Designing a minibinder for ribosomal protein eL18

The target is the large ribosomal subunit protein eL18 from Methanosarcina acetivorans.

Target sequence: MGKKSLVKLTRKTNPRIVSLILTLKERANGDSAPIWKDIAKRLEAPSRNYAAVNISKINRHTAEDDVLLIPGKVLGAGLLDHPVTIAALTFSDSAFEKITEAGGKCLSLEEIMEANPKGSGIRIFR

Starting binder: QELSEEERRELEELRRYFARAFQYHLDLMREADASPELIARAEAIRQAYLANPNDPERGEALLIEMGRAYAPVQREERARRLARHHHHQ

Here is the predicted structure of the unmutated complex.
């Protein structure tokens, strides 16, 4: 990354998010996986603009064993009636419980990059 | 090589930032009760940066490495979160 772009990025207040953005951009280049660059760009926006997705929306728009990536927080409103693997920045306690009880998995964005470097089959939710 | 005033300010800003960012990750890992092995890995990354702190490309590479070191900490915390959930049911 160029020095001026790096300076702009470091002005974000959360160093974990800065580290994640840098890692996403490196992964996008190294594995020819443009999904990670798209996610990095979304995380460069102000944090108030990050995704906030309720369980009910996930339930309506997914099928068993789908893999989702949410660049933001998963909220616990609604019911989930099938297993889904979800990667996100954070999960509310209620969302974590409901996803787990439905037989799904809660992952971090760092973890899903390691598990699926090319990003194949991942659906991005906002 | 001689640096402009703007370049000097940018390099100092990055140096201060990286020092804070590595410490921030260590603090997060300790608050998450990360295993001693994971803490040691993160500390080694921080010390590698401090040994040569005026190279922003090196700071960037080490912060990426720190992010990779953080993934196992998140796995440990998730496992504990799952265990608490099952224990209390």
């Amino acid at each position: 990354m160029g020095k001026k772009s790096l300076v702009k990025l470091t002005r974000k207040t959360n160093p974990r998010i800065v580290s994640l953005i840098l890692t996403l951009k490196e992964r996008a280049n190294g594995d020819s996986a443009p999904i990670w660059k798209d996610i990095a760009k979304r995380l460069e926006a102000p944090s108030r603009n990050y995704a906030a997705v309720n369980i009910s929306k996930i339930n309506r728009h997914t099928a068993e064993d789908d893999v989702l990536l949410i660049p933001g927080k998963v909220l616990g409103a609604g019911l989930l009636d099938h297993p889904v693997t979800i990667a996100a920045l954070t999960f509310s306690d209620s969302a974590f419980e409901k996803i787990t009880e439905a037989g799904g998995k809660c992952l971090s964005l760092e973890e899903i990059m390691e598990a699926n470097p090319k990003g194949s089959g991942i659906r991005i939710f906002r | 090589q001689e640096l402009s005033e703007e370049e000097r300010r940018e390099l100092e800003e990055l140096r201060r930032y990286f020092a804070r960012a590595f410490q921030y990750h260590l603090d997060l890992m300790r608050e998450a009760d990360a295993s001693p092995e994971l803490i040691a890995r993160a500390e080694a990354i921080r010390q590698a940066y401090l040994a040569n702190p005026n190279d922003p490309e090196r700071g960037e590479a080490l912060l990426i490495e720190m992010g990779r070191a953080y993934a196992p900490v998140q796995r440990e915390e998730r496992a504990r979160r799952l265990a608490r959930h099952h224990h209390h049911q």

Nothing here comes from a binding experiment; every structure and outcome is a prediction.

What happens when the binder takes E to W at position 13, E to Y at 60, I to H at 64 and R to H at 78? The first three originally touch the target's R11, L22 and L22/T23/E26, respectively, while R78 meets target F96, hydrogen-bonds to the C106 backbone and forms a salt bridge with E111.

The set is predicted to be strongly deleterious. Binder W13 and Y60 add contacts, but H78 gives up the backbone bond and holds target E111 by only a hydrogen bond. Losing arginine's reach and charge may matter, though no substitution is isolated.

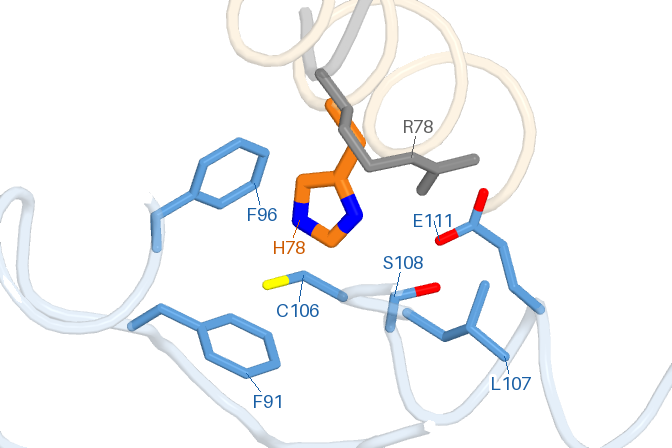
R to H at binder position 78, old side chain gray and new orange, with target residues including F96, C106 and E111 in blue. Throughout, dashed lines are the polar contacts of just the one model drawn; the text goes by what most predictions agree on, which may be fewer bonds.

Back on the starting binder, what does R to K at position 75 do? The arginine lies against target E111 and pairs with E114.

The substitution is predicted to be neutral and is not kept. Lysine only grazes target E111, but binder R68 picks up target E114, which may compensate.

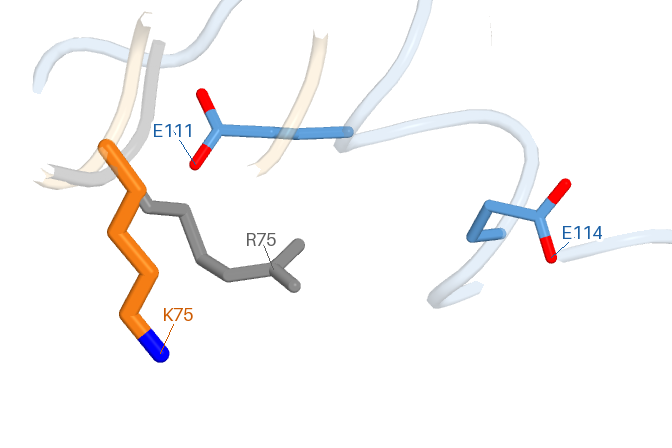
R to K at position 75, with target E111 and E114.

How does I to R at position 64 fare, where isoleucine rests on target L22, T23 and E26?

The modelled interaction gets weaker. Arginine adds a salt bridge to target E26, yet the backbones of binder L63 and G67 lose their hydrogen bonds to target S19. The new pairing may come at the cost of the helix's fit.

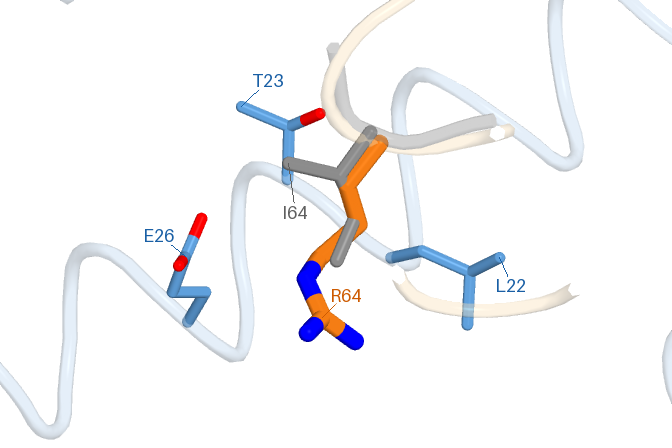
I to R at position 64, with target L22, T23 and E26.

What about Y to F at position 17, I to V at 39, A to L at 69 and L to R at 82? Binder Y17 touches target T10 and V18, binder L82 touches target F96 and T100, and the others make no lasting contact.

This design is predicted to destabilize the complex. Binder F17 adds target P15, while R82 leaves target F96. A charge beside that ring is a plausible cost, but the four effects cannot be separated.

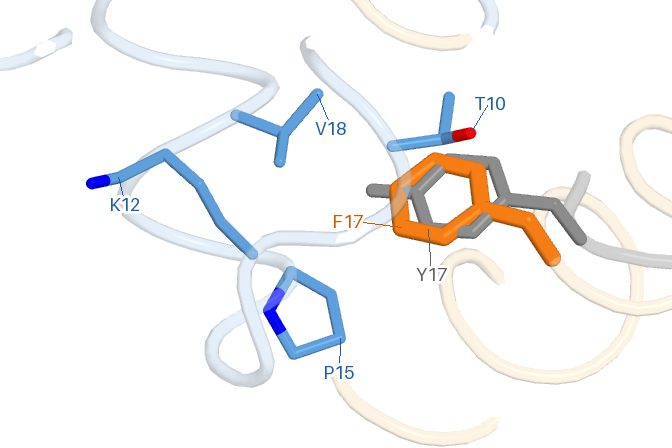
Y to F at position 17, with target T10, P15 and V18.

Still on the starting binder, what follows from H to F at position 25, where histidine touches target P15?

The substitution is predicted to stabilize the complex, and this design becomes the running best. Phenylalanine spans target P15, R16 and S19, so the larger, nonpolar ring probably covers the beginning of this target helix more fully.

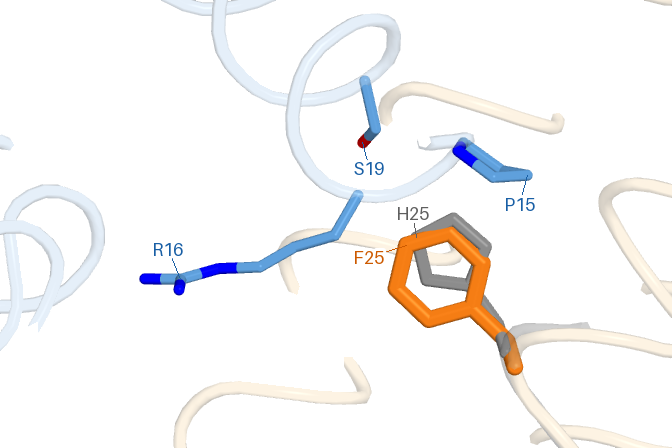
H to F at position 25, with target P15, R16 and S19.

One turn away, binder A21 also touches target P15. What does A to I at position 21 bring?

It is predicted to be deleterious. Isoleucine reaches target T13 and V18, but binder E10 and L14 lose target V7, and binder E13 loses its salt bridge to target R11. The branched side chain may wedge the first helix out of place.

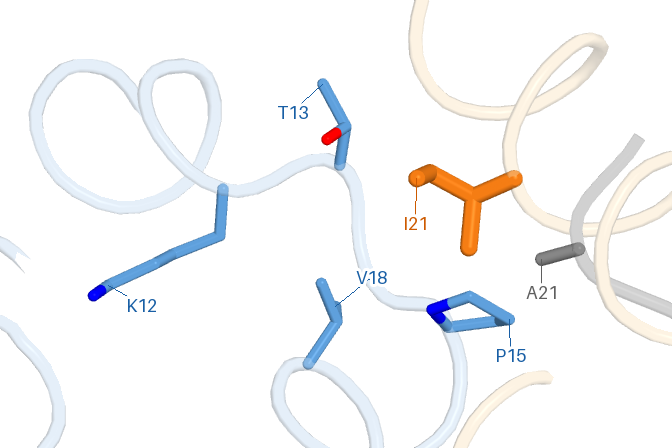
A to I at position 21, with target T13, P15 and V18.

What is the effect of H to A at position 85, where histidine lies against target E97 and E101?

The modelled interaction is essentially unchanged. Alanine has no lasting contact, suggesting that the histidine contributes little.

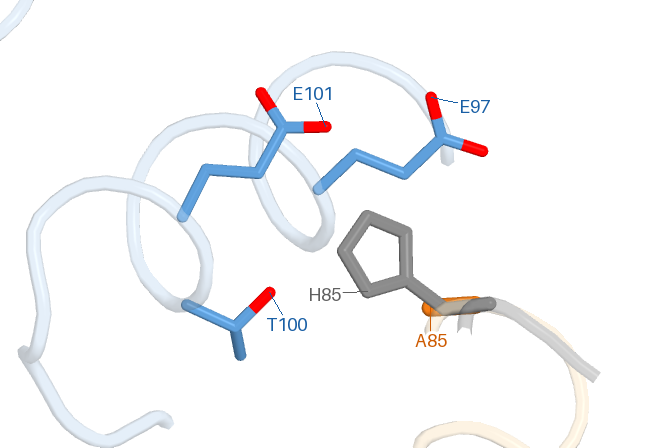
H to A at position 85, with target E97, T100 and E101.

And H to T at position 85, facing the same two glutamates?

This too is predicted to be neutral, so H85 stays. Threonine retains only target E97, consistent with a tolerant edge of the interface.

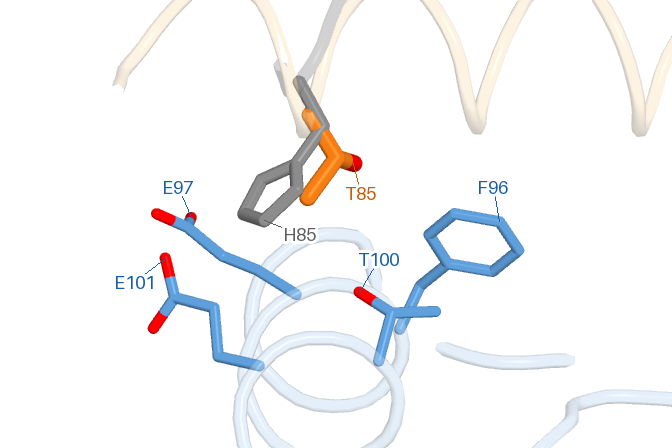
H to T at position 85, with target F96, E97 and E101.

How does the running best respond to L to W at position 14, P to M at 56, G to T at 67 and H to S at 85? On the target, the leucine touches L6, V7 and T10, the proline grazes L6, the glycine skims S19 and E110, and the histidine meets E97 and E101.

The modelled interaction weakens. Binder T67 hydrogen-bonds to target S19 and T23, and M56 reaches target K3, but W14 keeps only target L6, and binder F25 leaves target P15. Extra bulk at 14 or 67 may disturb the fit.

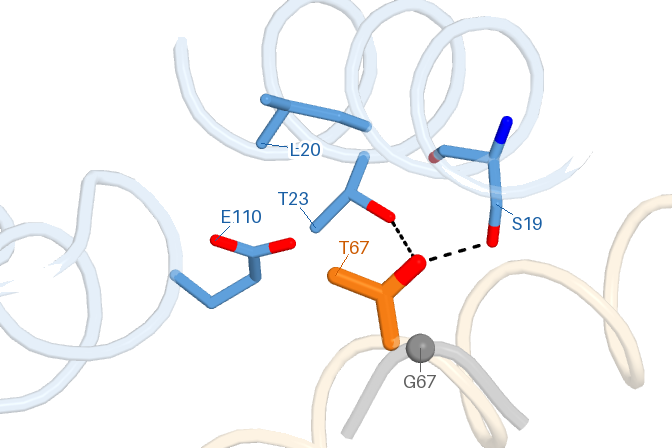
G to T at position 67, with target S19, T23 and E110.

What comes of E to Y at position 7, F to W at 25, R to K at 75 and R to L at 78? In that order, the old residues brush target K3, cover P15/R16/S19, touch E111, and engage F96, C106 and E111.

The combination is predicted to destabilize the complex greatly. Binder W25 loses target P15, and L78 exchanges all its partners for target L107. Leucine's side chain offers neither charge nor hydrogen bonds, and both large setbacks so far remove R78, making its loss a likely but unproven cause.

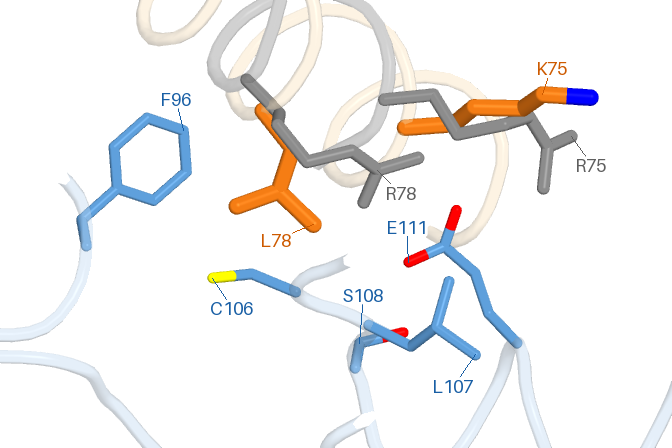
R to L at position 78 and R to K at 75, with target F96, C106 and E111.

What does Y to F at position 17 do alone? In the running best, the tyrosine contacts target T10, P15 and V18.

It is predicted to be slightly beneficial and joins F25 in the running best. The ring keeps the same partners, so contacts do not explain the gain; perhaps this largely nonpolar patch prefers a ring without a hydroxyl. The earlier design containing F17 probably suffers from its other substitutions.

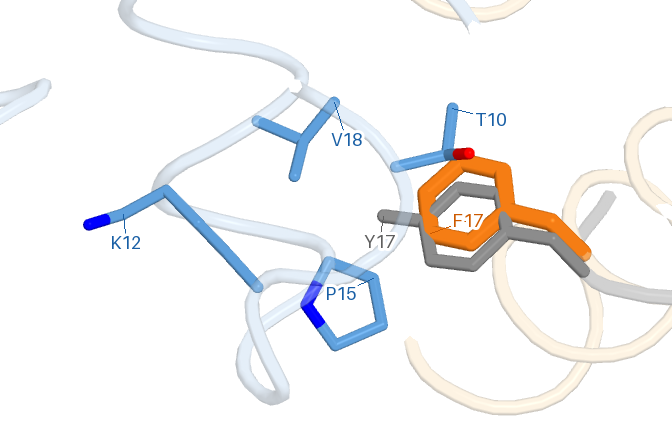
Y to F at position 17, with target T10, K12, P15 and V18.

Binder R20 has no lasting partner on the target. What about R to Y at position 20?

The predicted effect is neutral, and arginine stays. Tyrosine reaches target P15, but binder I64 and R75 lose contacts, possibly offsetting it.

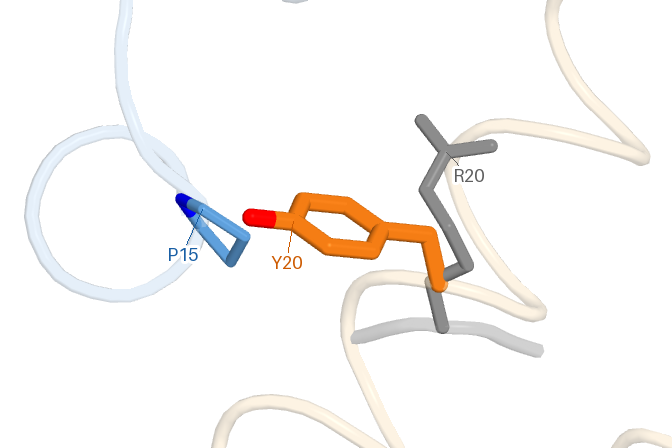
R to Y at position 20, with target P15.

Where do F to Y at position 17, Q to T at 74, R to Y at 81 and H to K at 85 lead? The old residues meet target T10/P15/V18, S108, D93/F96 and E97, respectively.

The modelled interaction stays about as strong, and the design is set aside. Binder T74 still hydrogen-bonds to target S108, while Y81 and K85 engage target E97, perhaps making up for the lost salt bridge to D93.

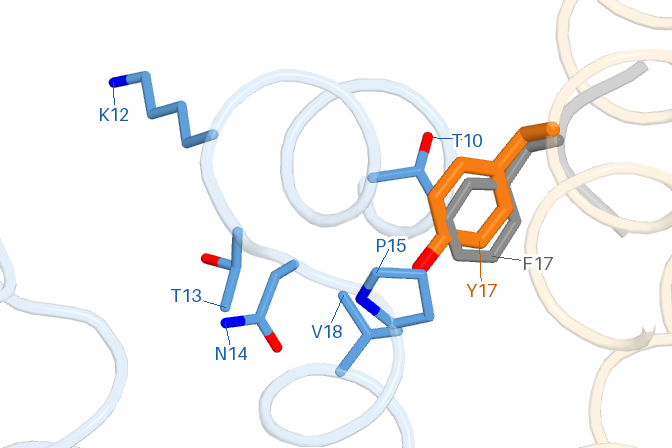
F to Y at position 17, with target T10, P15 and V18.

What results from L to M at position 11, L to N at 63, R to N at 75 and H to A at 85? Beforehand, these positions contact target K3, S19, E111/E114 and E97, respectively.

Together they are predicted to be neutral and are not kept. Binder N63 adds a hydrogen bond to target S19, and N75 shifts to target F91 and F96. Binder R78 loses its bonds to target C106 and E111, so gains elsewhere can apparently balance that loss.

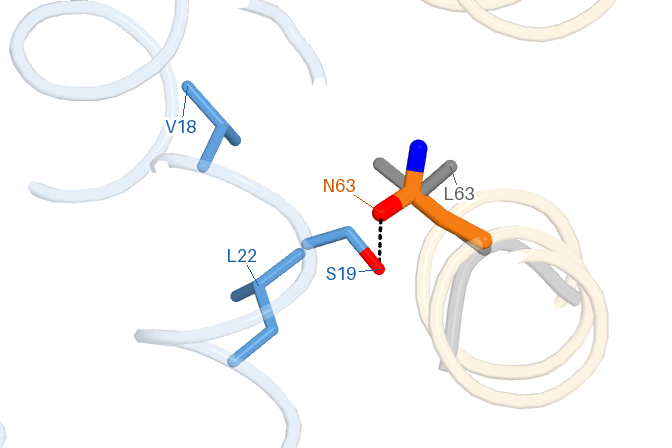
L to N at position 63, with target V18, S19 and L22.

How does Y to F at position 49 turn out? This tyrosine, in the binder's second helix, has no stable target contact.

The substitution is predicted to be neutral and is dropped. Phenylalanine also stays clear of the target, which probably explains why.

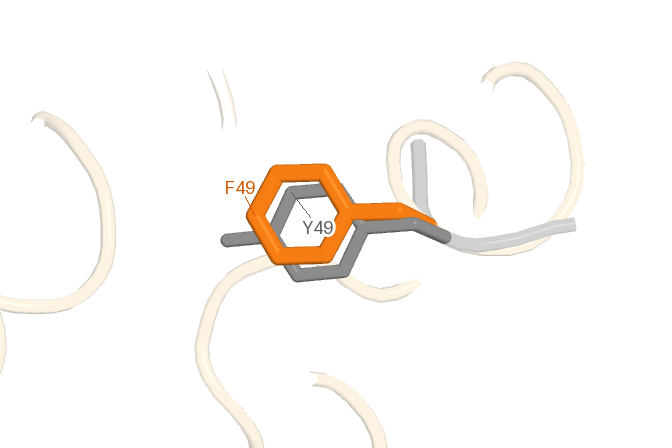
Y to F at position 49, with no target residue near enough to show.

What happens with R to Y at position 20, Q to L at 23, E to M at 60 and P to A at 72? Of these, only binder E60 consistently touches the target, at L22.

The modelled interaction gets stronger, and all four enter the running best. Binder M60 spans target L6 and L22, Y20 meets target P15, and L23 and A72 remain off the interface. Methionine plausibly suits two leucines better than a charged glutamate does, and removing proline may steady the third helix. Y20 alone is predicted to be neutral, and none of the others is tested separately.

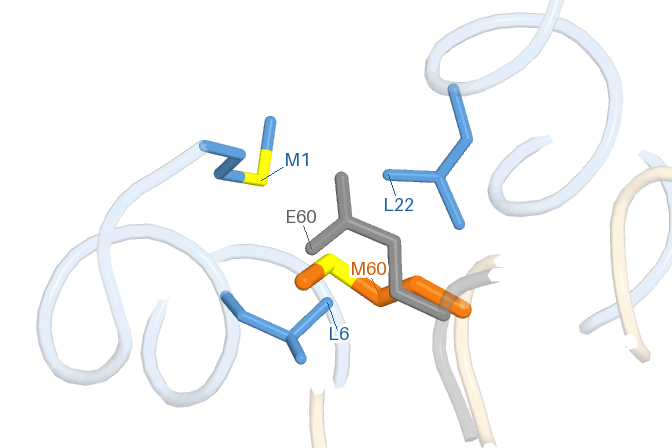
E to M at position 60, with target M1, L6 and L22.

This design is the best overall, with a modelled interaction far stronger than the starting binder's. Its new residues are F17, Y20, L23, F25, M60 and A72.

Final binder: QELSEEERRELEELRRFFAYAFLYFLDLMREADASPELIARAEAIRQAYLANPNDPERGMALLIEMGRAYAAVQREERARRLARHHHHQ

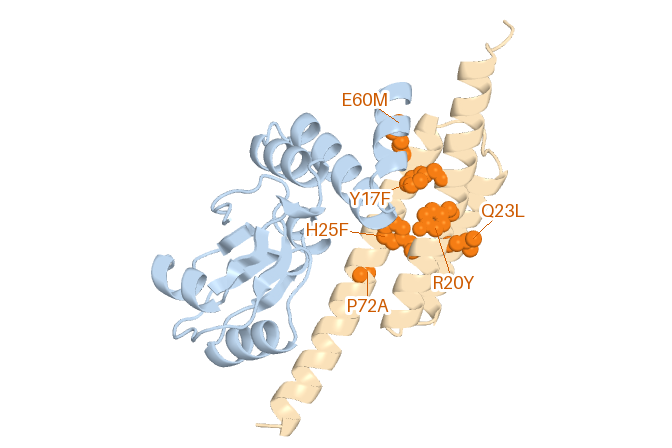
The final complex, with the target pale blue, the binder pale orange and side chains that differ from the start as orange spheres.

The predictions favor nonpolar rings on the binder's first helix around target P15: phenylalanine at 25 most clearly, and at 17 more modestly, with a small alanine between them at 21. On the third helix, they favor isoleucine over arginine at 64 and, on evidence from combined substitutions only, methionine at 60 against target L6 and L22, arginine at 78 toward target C106 and E111, and leucine at 82 beside target F96. Binder position 85 is permissive, and 75 accepts lysine. The predictions argue against added bulk at 21, and less certainly at 14 or 67, even when the new side chain gains contacts of its own.